The target was the flagellar protein FlgN from Paenibacillus, possibly a single domain of it.

Target sequence: MAEVEEQLLDSCKRLVAIQQKQLQIAQLERYDTQIDDIYQLEAPKLEQQKNIDSIRVATADFTLLSSHAEAKLLNSIEELRSLNDQLQFIISQWYDENSRSMRQVSVQRKTLQSYGGMYSNDVISYYIDSKN

Starting minibinder sequence: MKKEKKEERKKIKFEYKELRLEFIDYLLYIFEILLEFFSGSGGSNYDYIEYALEVVKDILRKARIQDIIFEEEE

A model of the two together, with the target as the first chain:
């Protein structure tokens, strides 16, 4: 059980590290390769998800985390959420910038839009037709 | 050149949309898996993660509904 806890925590740390790398790539100003480089990191992320899911299935009926493992797992969960929020914010800025450029070039519609709310915590609230 | 640039921007916009949805979907999936490890202990940590998971589910549902509406308007 202690060895299983270490495997779980190690996989979660690796997920955090991979997502940190995706965020670092997203923060670069190299628009031509950023998306491809971020997508290349999805495969190793999926591997860690599969490892974690295998551990979950193997221990489903008798898992009780130690207090140490529980605290570390919760920290990893909070880090994954924070990294995801930051990635969502950056991707939403890319989306908004690209939509504005298309409006200036073409006379069409909009609704792709999208954006007064670039500082909303919720990347998705922009999607919900909160106004322009 | 102008036509090619417009087509490239449409492709980039589609890729940003797909990437954003994929990250939200990923967060939902991993939180559902991780919540199971707290089920034996119960208590405030389980409730906190379950609440966070509910928020992510709601965000994803709204994002998918909004994408459908936008595509129909195009």
């Amino acid at each position: 059980m202690a060895e299983v806890e270490e495997q779980l925590l190690d996989s979660c740390k690796r997920l955090v590290a991979i997502q940190q790398k995706q965020l670092q790539i997203a923060q670069l100003e190299r628009y031509d390769t950023q998306i491809d480089d971020i997508y290349q990191l999805e495969a190793p992320k999926l591997e860690q998800q599969k490892n974690i899911d295998s551990i979950r299935v193997a221990t489903a009926d008798f898992t009780l985390l130690s207090s140490h493992a529980e605290a570390k797992l919760l920290n990893s969960i909070e880090e994954l959420r924070s990294l995801n929020d930051q990635l969502q914010f950056i991707i939403s800025q890319w989306y908004d910038e690209n939509s504005r450029s298309m409006r200036q070039v073409s006379v069409q519609r909009k609704t792709l839009q999208s954006y007064g709310g670039m500082y909303s915590n919720d990347v998705i609230s922009y999607y919900i037709d909160s106004k322009n | 050149m102008k036509k090619e640039k417009k087509e490239e921007r449409k492709k980039i916009k589609f890729e940003y949309k797909e990437l954003r949805l994929e990250f939200i979907d990923y967060l939902l999936y991993i939180f559902e898996i991780l919540l199971e490890f707290f089920s034996g202990s119960g208590g405030s940590n389980y409730d906190y993660i379950e609440y966070a998971l509910e928020v992510v589910k709601d965000i994803l549902r709204k994002a998918r509904i909004q994408d459908i509406i936008f595509e129909e308007e195009e």

All structures and effects on binding described here were computed from models of the interface, and none was measured.

Step 1 changed binder isoleucine 30 to tryptophan and glutamine 66 to leucine, which was predicted to be strongly harmful. Ile30 had rested against the target's Leu15, while Gln66 had no consistent partner. The variant could not be placed reliably on the target. The bulky tryptophan may not have fitted beside Leu15, though neither substitution was tested alone.

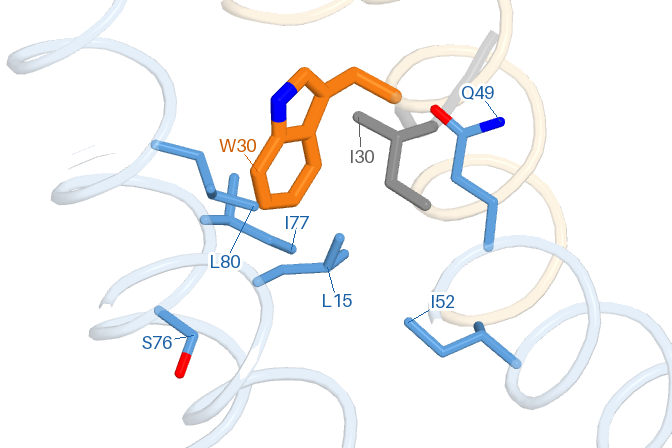
Isoleucine 30 to tryptophan, overlaid on the earlier pose near target Leu15, Ile52 and Leu80, with the old side chain gray, the new one orange and target residues blue. Only one of the repeated predictions is pictured each time, with dashes for its possible hydrogen bonds; the text follows the consensus of the predictions, so the two can differ.

In step 2, phenylalanine 37 to valine was predicted to be highly deleterious. The ring had nestled among the target's Leu8, Ile55, Arg56, Leu65 and Leu73, and without it no dependable binding position emerged. Valine is also hydrophobic, but was probably too short to fill this largely nonpolar pocket.

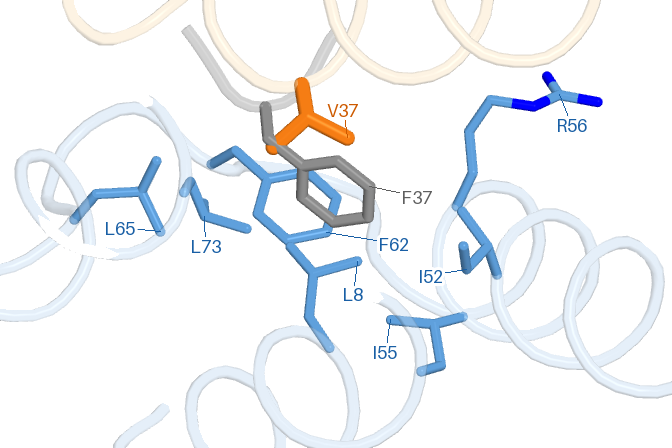
Phenylalanine 37 to valine, with target Leu8, Ile55, Arg56, Leu65 and Leu73.

Step 3 paired lysine 10 to methionine with leucine 60 to tryptophan and was predicted to be neutral. Lys10 had touched the target's Met102, but Met10 did not, and position 60 had no lasting target contact in either form. Binder Tyr26 gained a hydrogen bond to the backbone of target Lys45, while Phe37 lost target Leu65. The starting design was kept.

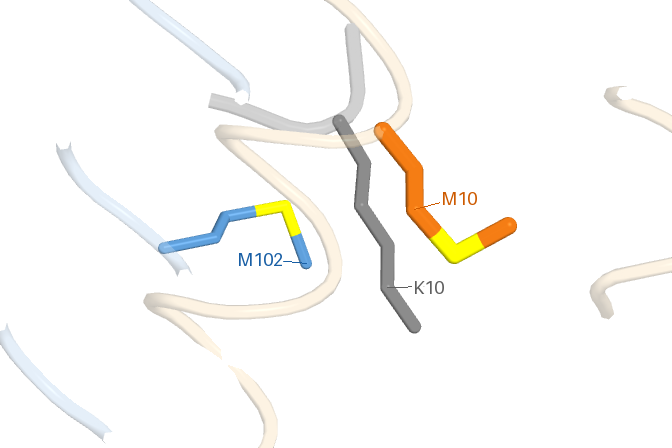
Lysine 10 to methionine, with target Met102.

Isoleucine 33 to asparagine, in step 4, was predicted to be harmful. Ile33 had lain against the target's Asp53 and Arg56, and the variant's placement was uncertain. Although both partners are charged, they may have favored a nonpolar neighbor covering their carbon atoms. Asparagine also tends to support a helix less well.

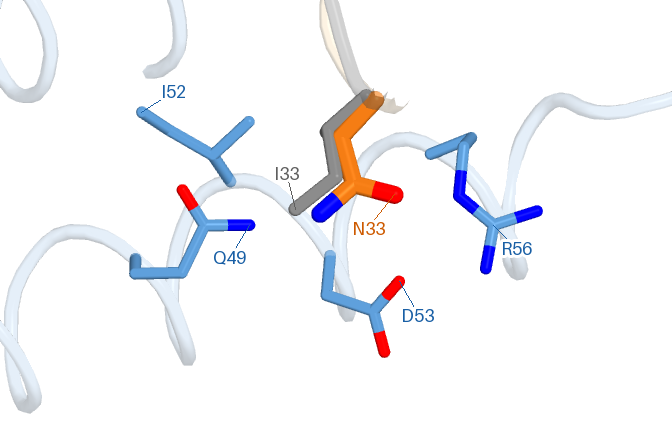
Isoleucine 33 to asparagine, with target Ile52, Asp53 and Arg56.

Step 5 changed asparagine 45 to aspartate in the binder's second helix, and this was predicted to be deleterious. Asn45 had formed a hydrogen bond with the target's Glu70. The variant yielded no trustworthy complex, plausibly because a hydrogen bond donor had become a negative charge facing another.

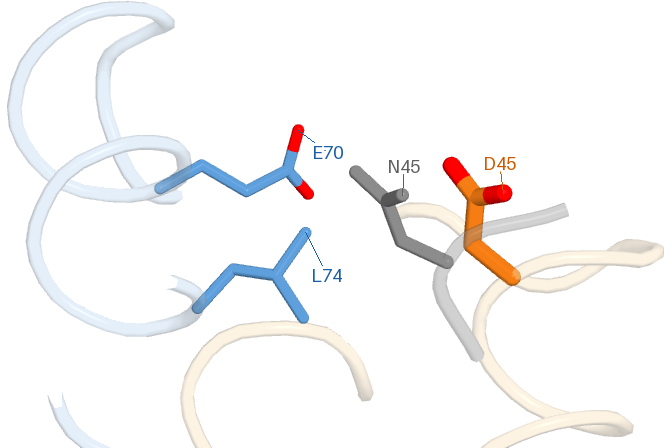
Asparagine 45 to aspartate, overlaid on the earlier pose near target Glu70 and Leu74.

In step 6, tyrosine 26 to phenylalanine was predicted to be beneficial. Tyr26 had contacted the target's Lys45 and Gln49, and Phe26 kept both while also reaching Leu15, Gln19 and Leu80. Removing the hydroxyl may have let the ring settle closer to the leucines. The binder shifted, bringing Ile30 against target Ile52, Leu34 against target Cys12 and Glu15 into a backbone hydrogen bond with target Tyr39, while Lys10 left target Met102. This became the best design so far.

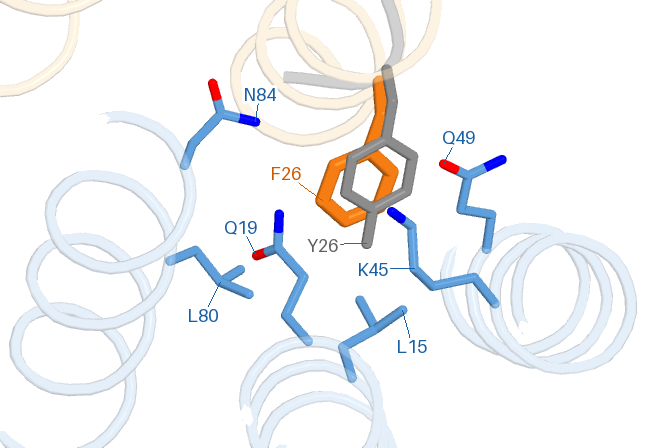
Tyrosine 26 to phenylalanine, with target Leu15, Gln19, Lys45, Gln49 and Leu80.

Step 7 combined isoleucine 24 to phenylalanine with phenylalanine 26 to aspartate and was predicted to be helpful. Phe24 lay against the target's Gln88, as Ile24 had. Asp26 gave up the ring's broad packing for a salt bridge with target Lys45, despite the like charge of target Glu42 nearby. The binder moved again, and Arg20 added a hydrogen bond to target Gln88 and packing against Gln88 and Ile91. The Cys12 contact and backbone hydrogen bonds with target Tyr39 and Asn84 were lost. The gain could not be assigned to either substitution, and both were carried forward.

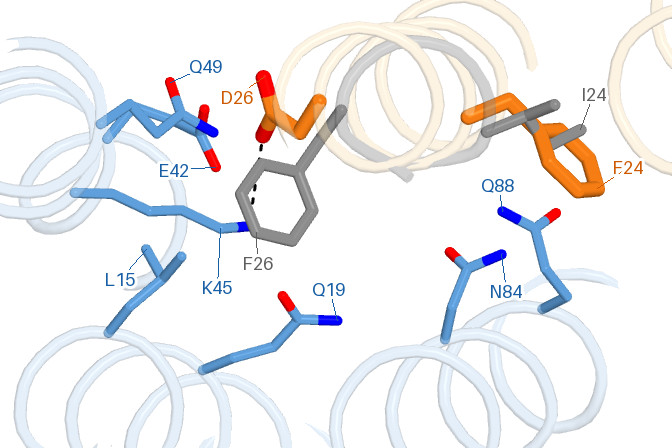
Phenylalanine 26 to aspartate and isoleucine 24 to phenylalanine, with target Glu42, Lys45 and Gln88.

Tyrosine 29 to leucine and phenylalanine 38 to tryptophan, together in step 8, were predicted to be very harmful. Leu29 lost the tyrosine's contact with target Gln49. Phe38 had sat against the target's Glu70, Leu73, Leu74 and Ile77, whereas Trp38 only grazed Glu70 and Leu73, and the binder adopted a different position. The larger ring may have been a poor fit, though the loss at position 29 could also have mattered.

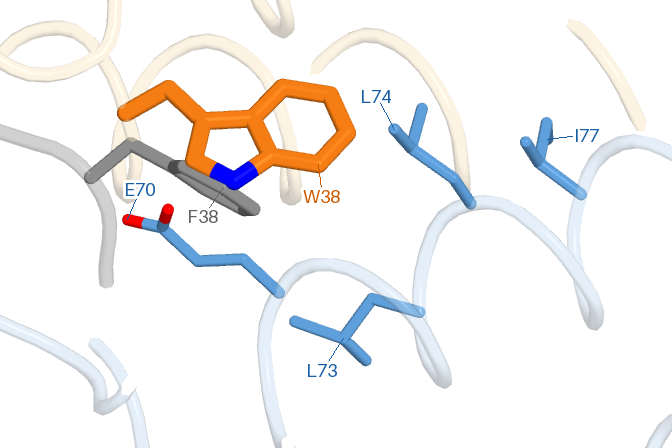
Phenylalanine 38 to tryptophan, with target Glu70, Leu73, Leu74 and Ile77.

Step 9, arginine 20 to leucine with glutamate 74 to aspartate, was predicted to be deleterious. Leu20 still touched the target's Gln88 and Ile91, but the hydrogen bonds to Gln88 disappeared and the binder shifted. Binder position 74, in a loop, had no regular partner before or after, so the lost bonds were the likelier cause.

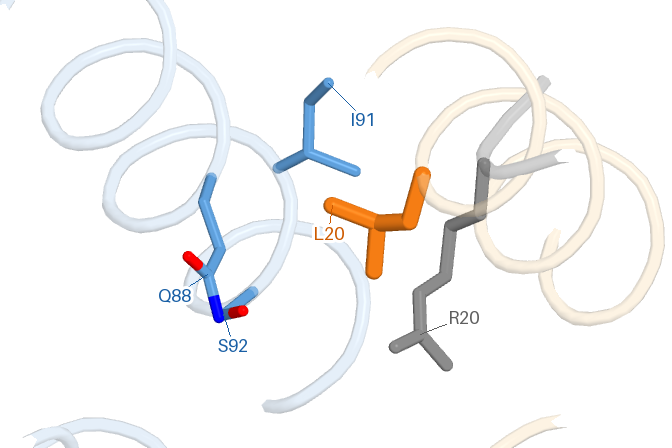
Arginine 20 to leucine, with target Gln88, Ile91 and Ser92.

In step 10, leucine 27 to histidine was predicted to be strongly deleterious. Leu27 had fitted against the target's Leu80 and Asn84, and the variant found no reliable position. A rigid, polar ring was probably a poor replacement for an aliphatic side chain next to Leu80.

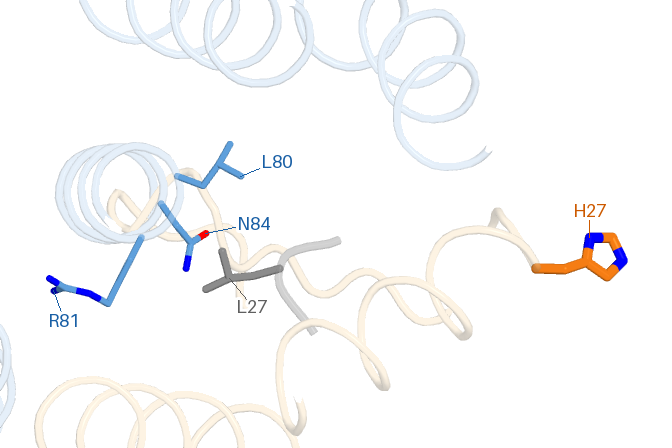
Leucine 27 to histidine, overlaid on the earlier pose near target Leu80, Arg81 and Asn84.

Step 11 joined arginine 20 to leucine with isoleucine 33 to asparagine and was predicted to be highly harmful. Leu20 again packed against target Gln88 and Ile91 without hydrogen bonding. Asn33 stayed against target Asp53 and Arg56 and formed a hydrogen bond with Arg56, but lost Ile33's contact with target Ile52. As the binder shifted, Ile30 also left Ile52 and Leu34 regained target Cys12. The new contacts apparently did not make up for those lost.

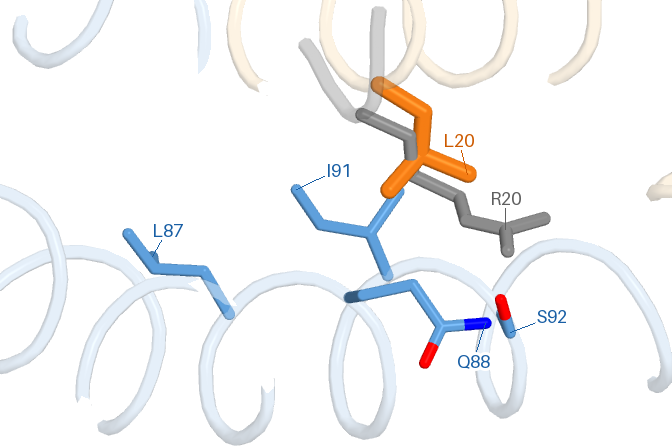
Arginine 20 to leucine near target Gln88 and Ile91, with the old binder overlaid on the new pose.

For step 12, arginine 20 to histidine plus phenylalanine 23 to tyrosine was predicted to be severely deleterious. Arg20 had hydrogen bonded to target Gln88, and Phe23 had sat among the target's Gln22, Ile38, Leu87 and Ile91. The variant's placement was unresolved. Histidine may have lacked arginine's reach, or the added hydroxyl may have been unwelcome in a mostly hydrophobic site.

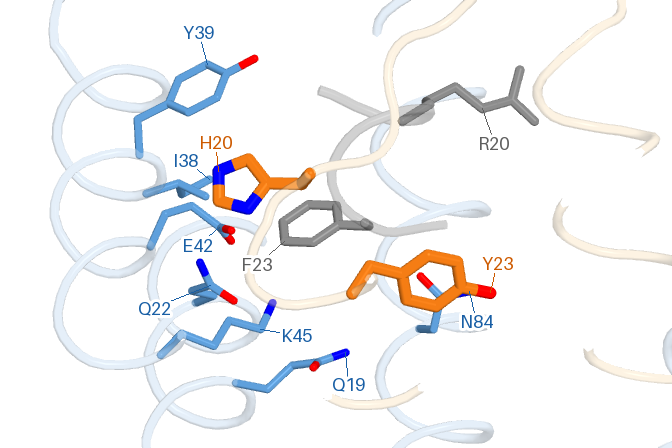
Phenylalanine 23 to tyrosine and arginine 20 to histidine, overlaid on the earlier pose near target Gln22, Ile38 and Asn84.

Step 13 changed phenylalanine 24 to tyrosine and phenylalanine 37 to threonine, which was predicted to be very harmful. No convincing complex was obtained. Phe24 had touched only target Gln88, while Phe37 had filled the pocket around target Leu8, Ile55 and Leu73. Given the result with the similarly small valine, threonine was the more likely cause.

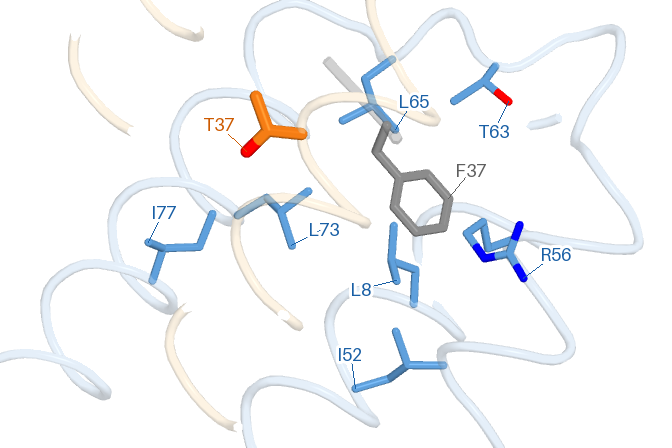
Phenylalanine 37 to threonine, overlaid on the earlier pose near target Leu8, Leu65 and Leu73.

Isoleucine 12 to leucine and glutamine 66 to arginine, in step 14, were predicted to be beneficial. Neither original residue had held a target contact, but Leu12 reached the target's Asn98 and Arg66 lay against its Ile128. Binder Tyr48 lost touch with target Leu74. The differently branched leucine and longer arginine may have extended the interface, though their shares could not be separated. This variant became the best design so far.

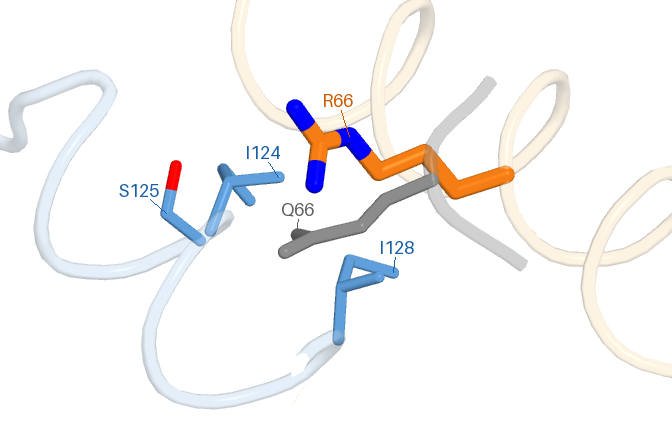
Glutamine 66 to arginine, with target Ile124, Ser125 and Ile128.

In step 15, leucine 27 to histidine with isoleucine 33 to asparagine was predicted to be strongly harmful. Leu27 had contacted target Leu80 and Asn84, and Ile33 target Ile52, Asp53 and Arg56. The variant could not be positioned with confidence. Each of these polar replacements had been unfavorable alone, and the gains of step 14 did not rescue the pair.

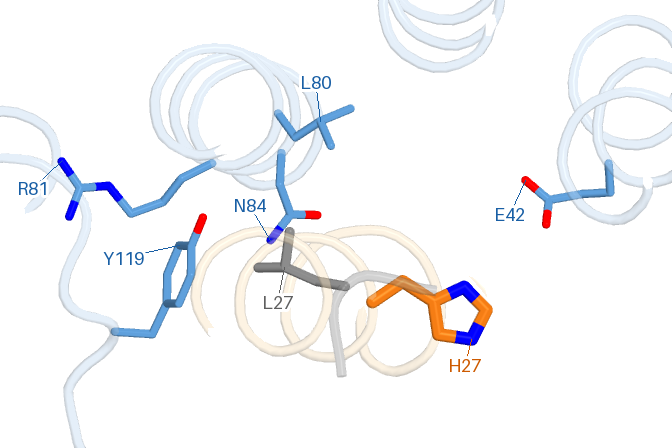
Leucine 27 to histidine, overlaid on the earlier pose near target Leu80, Arg81 and Asn84.

Step 16 combined tyrosine 16 to phenylalanine with leucine 27 to histidine and was predicted to be highly deleterious. Tyr16 had hydrogen bonded to the target's Arg30 and packed against its Ile35, Ile91, Trp94, Tyr95 and Asn98. Again no clear binding position emerged, as in the earlier variants with histidine replacing Leu27 beside target Leu80.

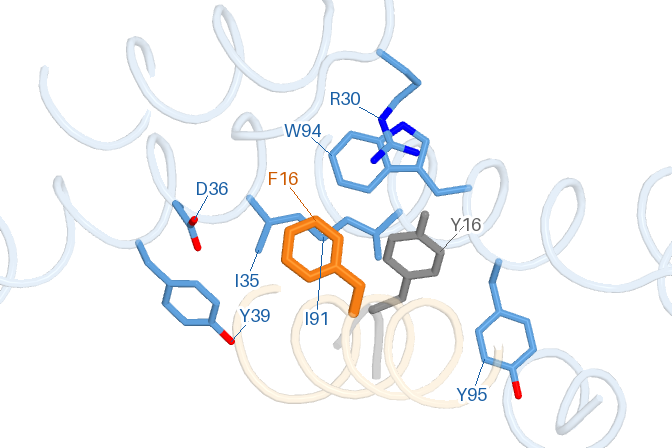
Tyrosine 16 to phenylalanine, overlaid on the earlier pose near target Arg30, Ile35, Trp94 and Tyr95.

Tyrosine 16 to phenylalanine alone, in step 17, was predicted to be harmless. Phe16 lost the hydrogen bond to target Arg30 and the contact with Ile91, but kept Ile35, Trp94, Tyr95 and Asn98 and added Tyr31. Binder Tyr48 regained target Leu74. The hydroxyl thus seemed dispensable, pointing to His27 as the problem in step 16. With no gain, Tyr16 was retained.

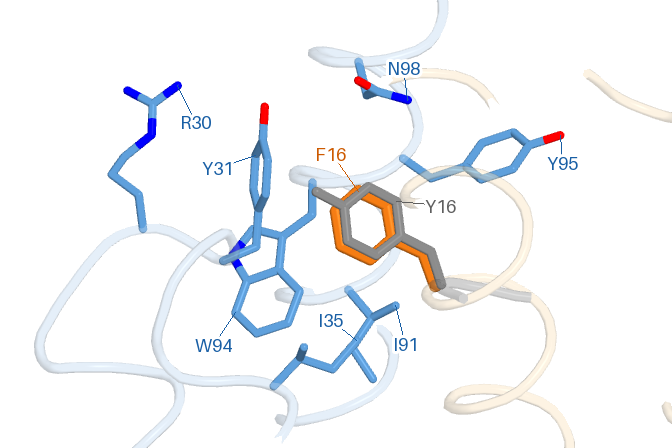
Tyrosine 16 to phenylalanine, with target Arg30, Tyr31, Ile35, Trp94 and Tyr95.

The best design overall came from step 14 and carried Leu12, Phe24, Asp26 and Arg66. It had a confidently modelled interface and was predicted to bind far better than the starting design.

Final sequence: MKKEKKEERKKLKFEYKELRLEFFDDLLYIFEILLEFFSGSGGSNYDYIEYALEVVKDILRKARIRDIIFEEEE

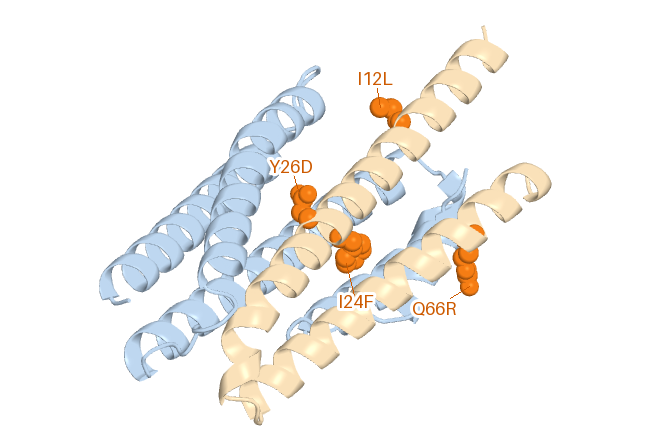
The final complex, with the target pale blue, the binder pale orange and side chains that differ from the start as orange spheres.

The predictions favored a hydrophobic face along the binder's first helix. The clearest preferences were for a large nonpolar side chain, Phe37, in the pocket around target Leu8, Ile55 and Leu73, and for aliphatic Leu27 and Ile33 against target Leu80 and Ile52 respectively. Tests of paired substitutions also supported keeping Phe23, Ile30 and Phe38. Either tyrosine or phenylalanine served at position 16, against target Trp94 and Tyr95.

Among polar contacts, the predictions favored Arg20 bonding to target Gln88 and an uncharged Asn45 near target Glu70. Position 26 accommodated either phenylalanine or, alongside Phe24, an aspartate paired with target Lys45. Leu12 and Arg66 were favored together at the edges. The changes to avoid were shrinking Phe37, making positions 27 or 33 polar and putting a negative charge at 45, and, less certainly, replacing Arg20 or crowding positions 30 and 38 with tryptophan.